Side-chain swaps in a minibinder against a glutamate ligase domain

A single tryptophan sat in a long loop of the target, a glutamate ligase domain-containing protein from Bacteroidaceae. The starting design, a helical minibinder of 78 residues, lay against this loop and the neighbouring strands and helix. All structures and outcomes here were predicted computationally, and none was tested by experiment.

Target sequence: RRSTPRKLAMPQAWQVSADRRFDFKLKNDRIVFLSDYAHHPSEIKQSVLSMRELYKDKKITAIFQPHLYTRTRDFYQDFADSLSLLDEVILVDIYPAREAPIPGVTSKLIYDNLRPGIEKSMCKKEEILNILKDKNIEVLITLGAGDIDNYVPEIKELLEKR

Starting binder: QEIVEEILRRVLMVKEFEELREAIKEIAKYVDDEEDIEELSRFIYLLFYSMQADNKEMYRKAMKKLEKFLERLERESQ

Predicted complex (target, then binder):
Amino acid sequence: RRSTPRKLAMPQAWQVSADRRFDFKLKNDRIVFLSDYAHHPSEIKQSVLSMRELYKDKKITAIFQPHLYTRTRDFYQDFADSLSLLDEVILVDIYPAREAPIPGVTSKLIYDNLRPGIEKSMCKKEEILNILKDKNIEVLITLGAGDIDNYVPEIKELLEKR
Amino acid sequence: QEIVEEILRRVLMVKEFEELREAIKEIAKYVDDEEDIEELSRFIYLLFYSMQADNKEMYRKAMKKLEKFLERLERESQ
């Protein structure tokens, strides 16, 4: 069965391995929840752009855990620019891996540079469930390559009850 | 055109998501316009994300957009 006519020979089912990337956890009539183990600025940008295309008429909320102090220092504006394409951004603390803290480098660098008027908040990762309880969620994505992923099962359970 | 064929070859060779960023970087060597590189990248990633979302309609739309984009690049290279 042919899926691509003429000079474009893209397969009908492109076989690309994508462990923990754009990984749908809940998908029902009311709510879409996915996680993306992304940490590079270009990956965040492409994930956000695709979310906008796939869910353009929906409110899209991201929970973003920046990965590494050095990456946040170097790319906070790029992160902010990309996340500003969404409707709501919840920032949690930087996941340090093995890096020591860098003075002045926190997730606030991203928070302060989000577009004017965007719905935004900051919290500790342990506060995620509490902050989500009162939020209107249509499409939710968790972005990060740190331990934000540990909260995915509980987030799914919270959203399923709605 | 040789550019379109190279772009398709690079995309079809991708086996793992982590390779997409590098594949786009290689394709960028054959495309002069930064806006064209960004647009091409967006369509390729949308194909991948449409597959992850199991959204066949958006996958076909993304494929169509990519096809039209490549046809435009081919015309402009003449």

Each candidate was made from, and compared with, the best design so far, called the template. All swaps were in the binder.

The first candidate combined F17Y, M51Q and E71D. Phe17, in helix 2, touched target Ser17, Ala18 and Arg21; Met51, in helix 3, rested on target Trp14; Glu71, in helix 4, had no steady partner. Predicted binding was stronger, and this became the template. In a shifted pose, the Tyr17 backbone hydrogen-bonded to target Asp19, Gln51 kept the tryptophan contact while bonding to the backbone of target Gln15, and Asp71 paired with target Arg6. Any of these polar links may have helped.

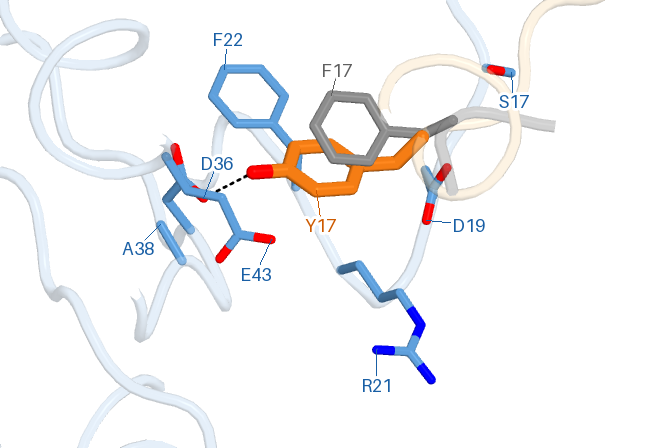
F17Y near target Asp19, Arg21 and Phe22, with the old side chain gray, the new one orange and target residues blue. Dashes in these pictures mark polar contacts in a single prediction; only those that persist from model to model count as bonds in the text.

K15A shortened a loop lysine that leaned on target Gln15. The swap strengthened predicted binding and was kept. Ala15 only grazed the target, but the binder moved, bringing its Glu16 to target Arg20 and its Tyr17 to target Asp36. Removing a long, positive side chain may have let the loop settle near that arginine.

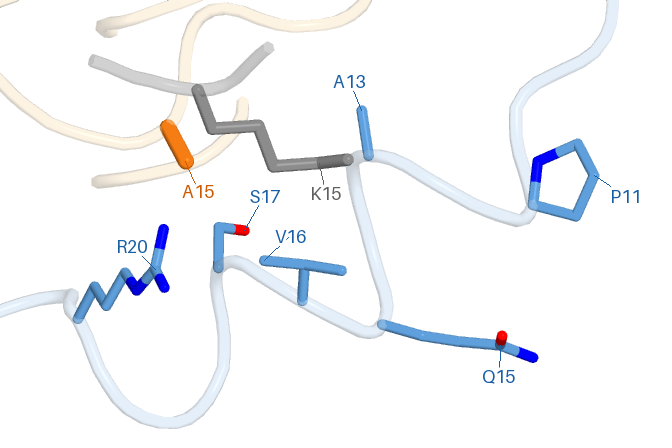
K15A beside target Gln15, Val16 and Arg20.

Next came E18T, R21T and K56R. In helix 2, Glu18 brushed target Tyr37, while Arg21 bonded to target His39 and Glu43; Lys56, in helix 4, lay on target Trp14. Predicted binding was far weaker, and the binder could not be placed reliably. Threonine was probably too short to replace the arginine's bonds, though that swap was not isolated.

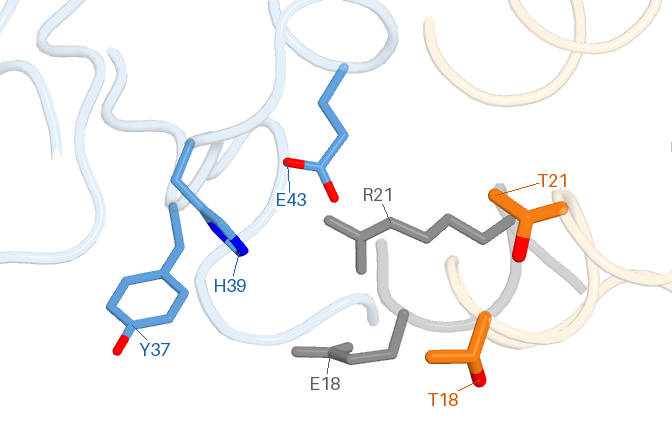
R21T and E18T near target Tyr37, His39 and Glu43.

E38L and E74A removed two acids: Glu38, in helix 3, formed a salt bridge with target Lys45, and Glu74, in helix 4, skimmed target Ser3. The result was much weaker predicted binding, with no dependable pose. Leucine cannot pair with lysine, which offered one plausible cause.

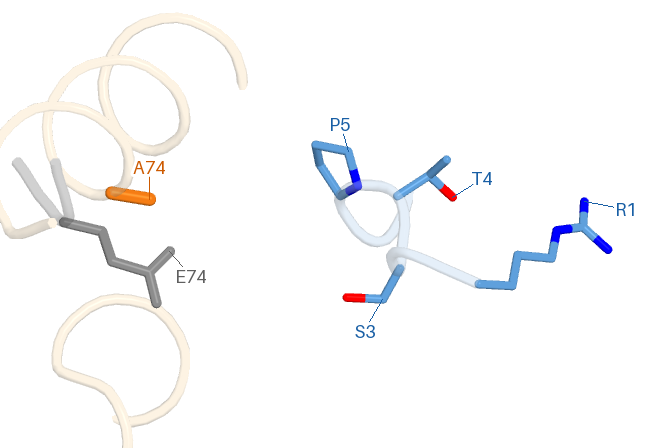
E74A near target Arg1 and Ser3.

E67K and E74R reversed two charges on helix 4, where Glu67 lightly touched target Arg6, Lys7 and Leu8, and Glu74 target Ser3. Predicted binding weakened sharply. Neither new residue found a steady partner, and the pose moved. The target's arginine-rich N-terminus may have repelled the added positive charge.

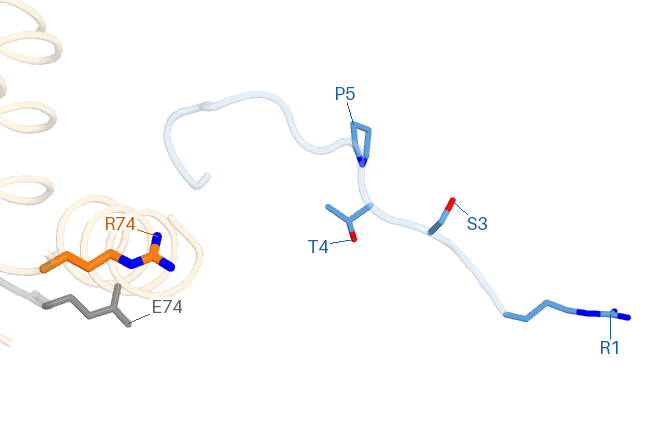
E74R near target Arg1, Ser3 and Pro5.

E16T and Q52K replaced loop residue Glu16, paired with target Arg20, and helix 3 residue Gln52, which bonded to that arginine's backbone and touched target Phe24. This candidate was predicted to bind more strongly and became the template. Thr16 gave up the salt bridge, but Lys52 lay along target Phe22 and Phe24 and bonded to the backbone of target Ser17. Lysine plausibly suited the spot because its carbon chain can cover rings while its amine reaches a carbonyl.

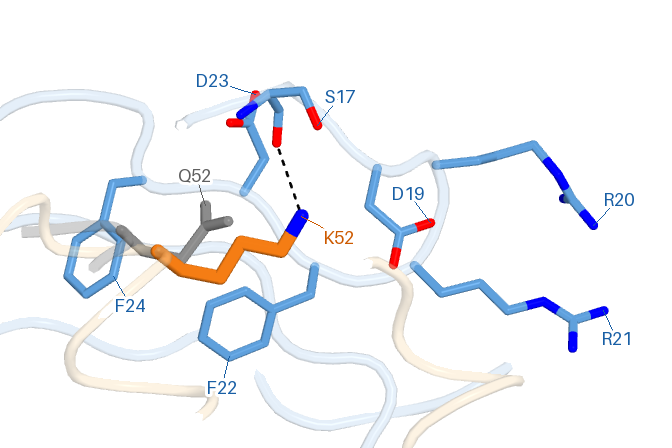
Q52K among target Ser17, Phe22 and Phe24.

R9D reversed the charge of a helix 1 residue with no lasting target contact. Predicted binding came out weaker. Asp9 had no partner either, so direct contacts did not explain the result; aspartate's poor fit in helices might.

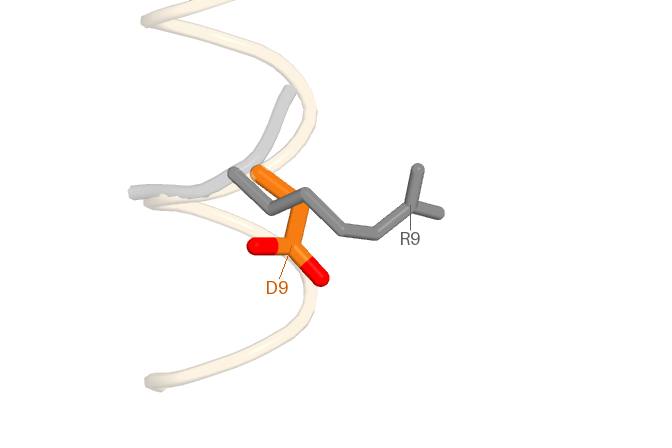
R9D, with no target residue close enough to draw.

L12N, R42F and F48Y came together. Leu12, in helix 1, covered target Ala9, Met10 and Pro11; in helix 3, Arg42 touched target Leu49 and Phe48 target Phe22. Predicted binding was essentially unchanged, and the template stayed. Asn12 bonded to the target backbone, Phe42 added target Glu53, and Tyr48 bonded to target Asp19, which binder Tyr17 released. Gains and losses may have cancelled.

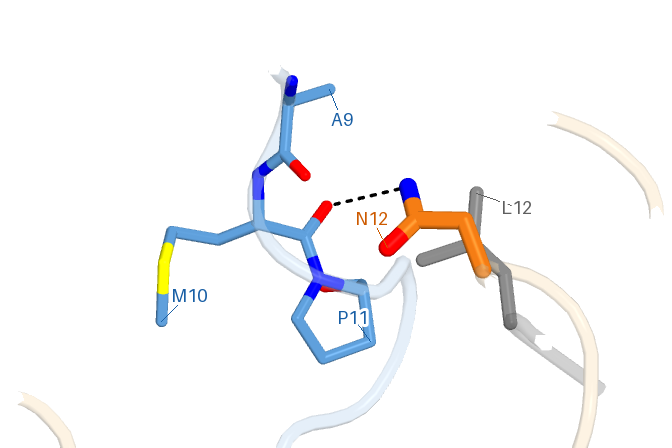
L12N against target Ala9, Met10 and Pro11.

E5L, E18K and E74D altered glutamates that formed salt bridges in the template, Glu5 and Glu74 with target Arg6, and Glu18 with target Arg21. Far weaker binding was predicted. All of these bridges disappeared, even with aspartate at position 74, suggesting that reach mattered as well as charge.

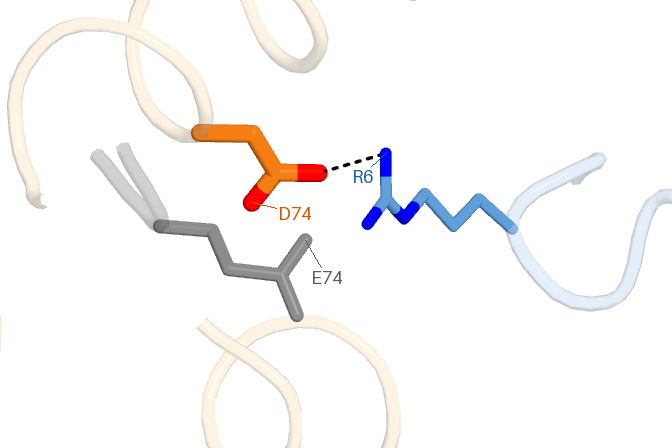
E74D beside target Arg6.

S50A and D54G trimmed Ser50, in helix 3, which grazed target Trp14 and Leu54, and Asp54, in the following loop, which hydrogen-bonded to target Trp14 and touched target Val16. The pair weakened predicted binding. Ala50 kept its faint contacts, while Gly54 lost the hydrogen bond and may have loosened the loop.

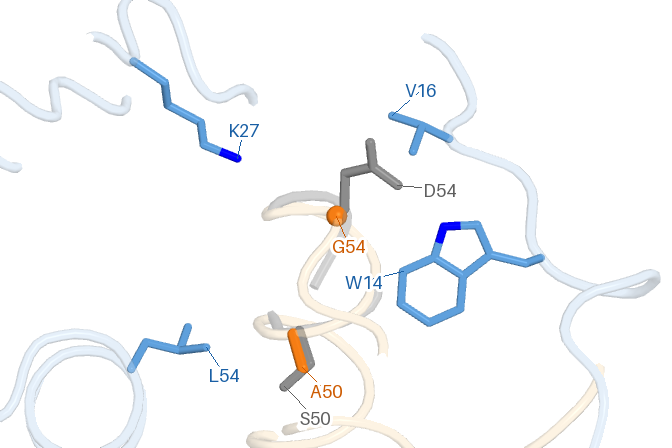
D54G and S50A near target Trp14, Val16 and Leu54.

S50A was then tried alone, removing only the hydroxyl of that lightly engaged serine. Predicted binding was again weaker, so the glycine need not have caused the previous loss. Ala50 made the same faint contacts as serine, leaving the cost unexplained.

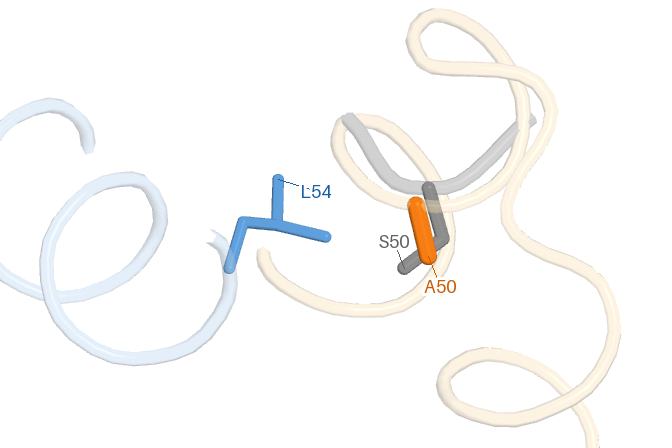
S50A beside target Leu54.

D54V and N55L made that loop hydrophobic, replacing the aspartate bonded to target Trp14 and an asparagine resting on target Leu54. Predicted binding became much weaker, and no trustworthy pose emerged. Aspartate and asparagine adopt turn shapes that valine and leucine tolerate poorly, so the loop may have been distorted.

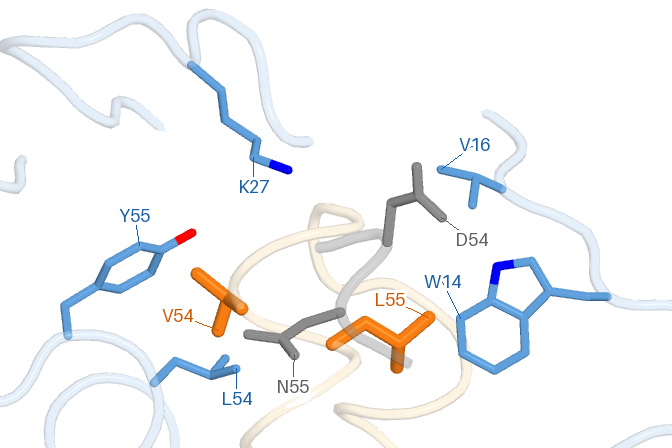
D54V and N55L laid onto the template's pose, near target Trp14, Val16 and Leu54.

E5K and Y17R introduced positive residues. Glu5, in helix 1, paired with target Arg6, and Tyr17 nestled against target Arg21, Phe22 and Tyr37. This candidate had far weaker predicted binding. Arg17 formed a salt bridge with target Asp36, but Lys5 had no partner and binder Leu12 lost its packing. A new bridge apparently could not make up for these losses.

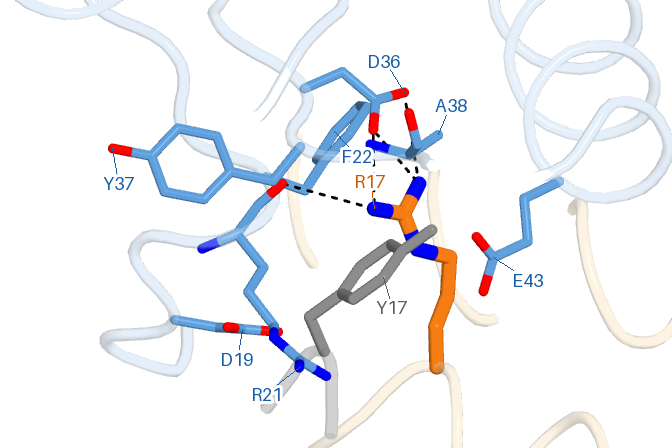
Y17R among target Arg21, Phe22, Asp36 and Tyr37.

E57K and E67I both fell in helix 4. Glu57 had no steady target contact, while Glu67 lay against target Arg6 and bonded to the backbone of target Ala9. Predicted binding grew stronger, and both swaps were carried forward. Lys57 stayed free, Ile67 still touched target Arg6, and binder Tyr17 and Tyr49 gained packing elsewhere. Isoleucine may have suited the arginine's carbon stem, although either swap could have been responsible.

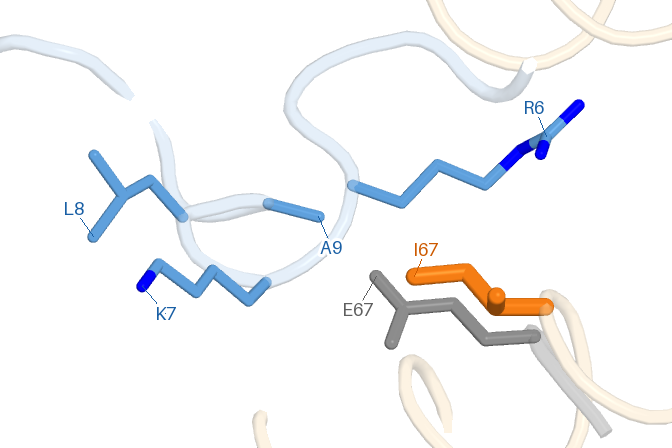
E67I alongside target Arg6 and Ala9.

Y17N, Y45H and E74Q followed. Tyr17 now touched target Phe22, Tyr37, Ala38 and Glu43; Tyr45, in helix 3, met target Gln46; Glu74 skimmed target Arg1 and Arg6. The prediction was for much weaker binding. Asn17 hydrogen-bonded to target Asp19, His45 kept its neighbour, and Gln74 lost contact as the pose shifted. The small amide probably could not fill the ring's space.

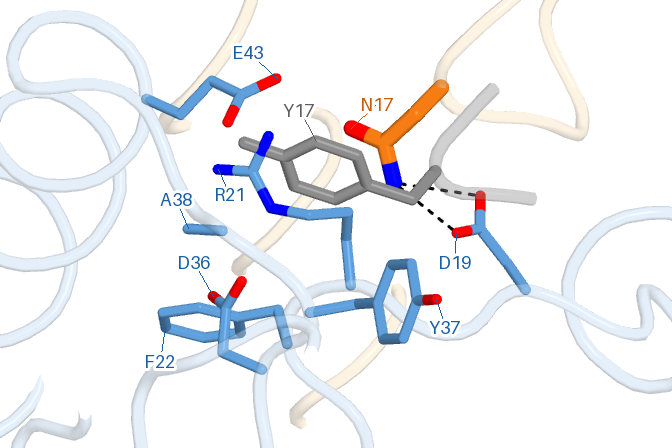
Y17N near target Asp19, Arg21 and Phe22.

E18V and Y59R replaced the glutamate paired with target Arg21 and a helix 4 tyrosine lying on target Met10, Pro11 and Trp14. Predicted binding was greatly weakened. Val18 had no steady contact, and Arg59 only brushed target Met10. Both the lost salt bridge and a charge on a nonpolar patch were plausible causes.

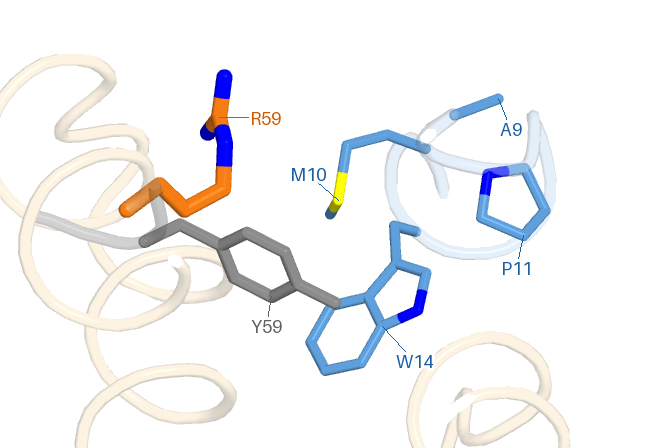
Y59R beside target Met10, Pro11 and Trp14.

L8Y, Y45M and K52A changed a helix 1 leucine that grazed target Arg6, the tyrosine on target Gln46, and the lysine spanning target Ser17, Phe22 and Phe24. Binding was predicted to be far weaker. Tyr8 added bonds to the target backbone and Met45 kept its contact, but Ala52 scarcely reached the phenylalanines, making that truncation the likeliest cause.

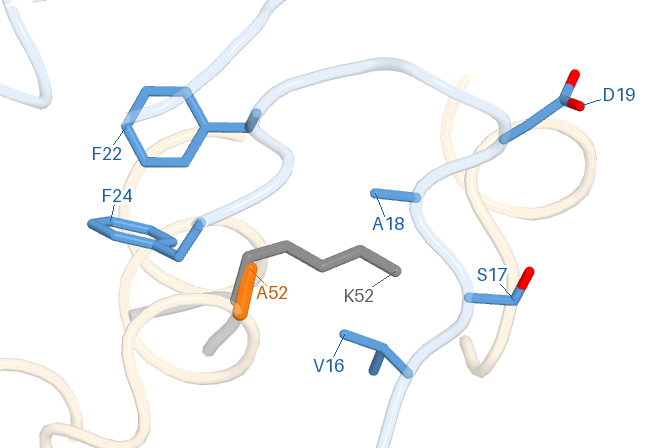
K52A near target Ser17, Phe22 and Phe24.

Y17M and Q78Y exchanged the tyrosine lying against target Phe22 and Tyr37 and the terminal glutamine bonded to target Arg1. Predicted binding was much weaker. Met17 kept the backbone bond to target Asp19 and the contact with target Phe22 but lost the other packing, and Tyr78 found no partner. Binder Arg21 also left target Tyr37 and His39, so the ring may have helped position its neighbour.

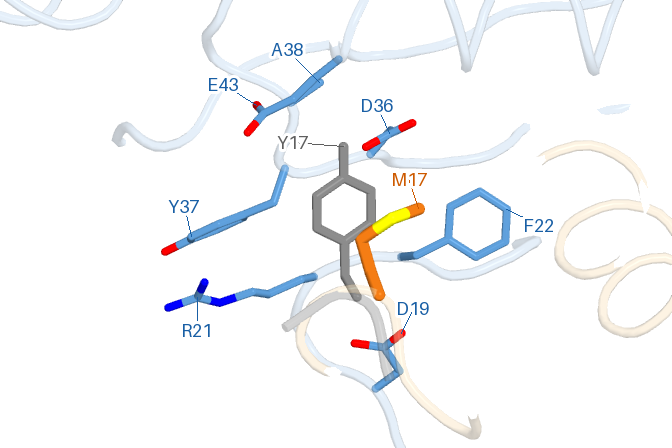
Y17M among target Asp19, Phe22 and Tyr37.

The best design overall was the template reached with E57K and E67I, which also carried F17Y, M51Q, E71D, K15A, E16T and Q52K. Its predicted binding was far stronger than the starting design's, and its interface was modelled with confidence.

Final binder: QEIVEEILRRVLMVATYEELREAIKEIAKYVDDEEDIEELSRFIYLLFYSQKADNKKMYRKAMKKLIKFLDRLERESQ

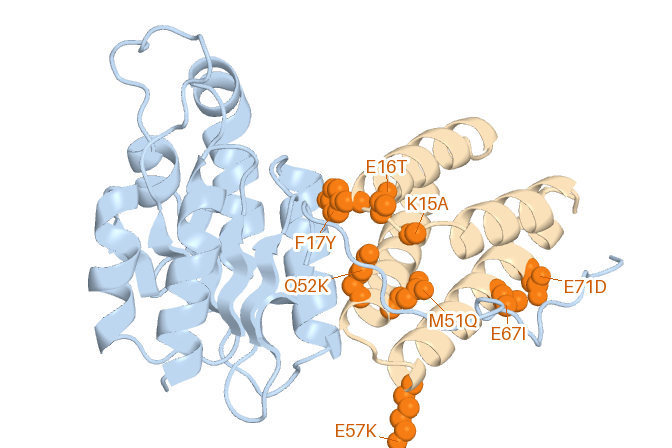
The final complex, with the target pale blue, the binder pale orange and side chains that differ from the start as orange spheres.

The predictions favored an aromatic centre, though most swaps came in groups and individual roles remained inferences. Binder Tyr17 lay against target Phe22 and Tyr37, and binder Tyr59 covered target Met10, Pro11 and Trp14. Binder Tyr49, never swapped, touched target Phe22 and Leu34 and hydrogen-bonded to target Asp36 and Ser47. Around these rings, the favored binder had a small residue at 15, serine at 50, and long polar side chains, Gln51 and Lys52, that could cover target rings while bonding to the target backbone.

At the edges, the predictions favored complementary charges: binder Glu18, Glu38 and Asp71 facing target Arg21, Lys45 and Arg6, respectively, and binder Arg21 facing target Glu43. Isoleucine fitted at binder position 67. The predictions disfavored candidates that removed the ring at 17 or 59, shortened Lys52, replaced the polar loop residues at 54 and 55, put aspartate at 9, or brought positive charge toward the target's N-terminus.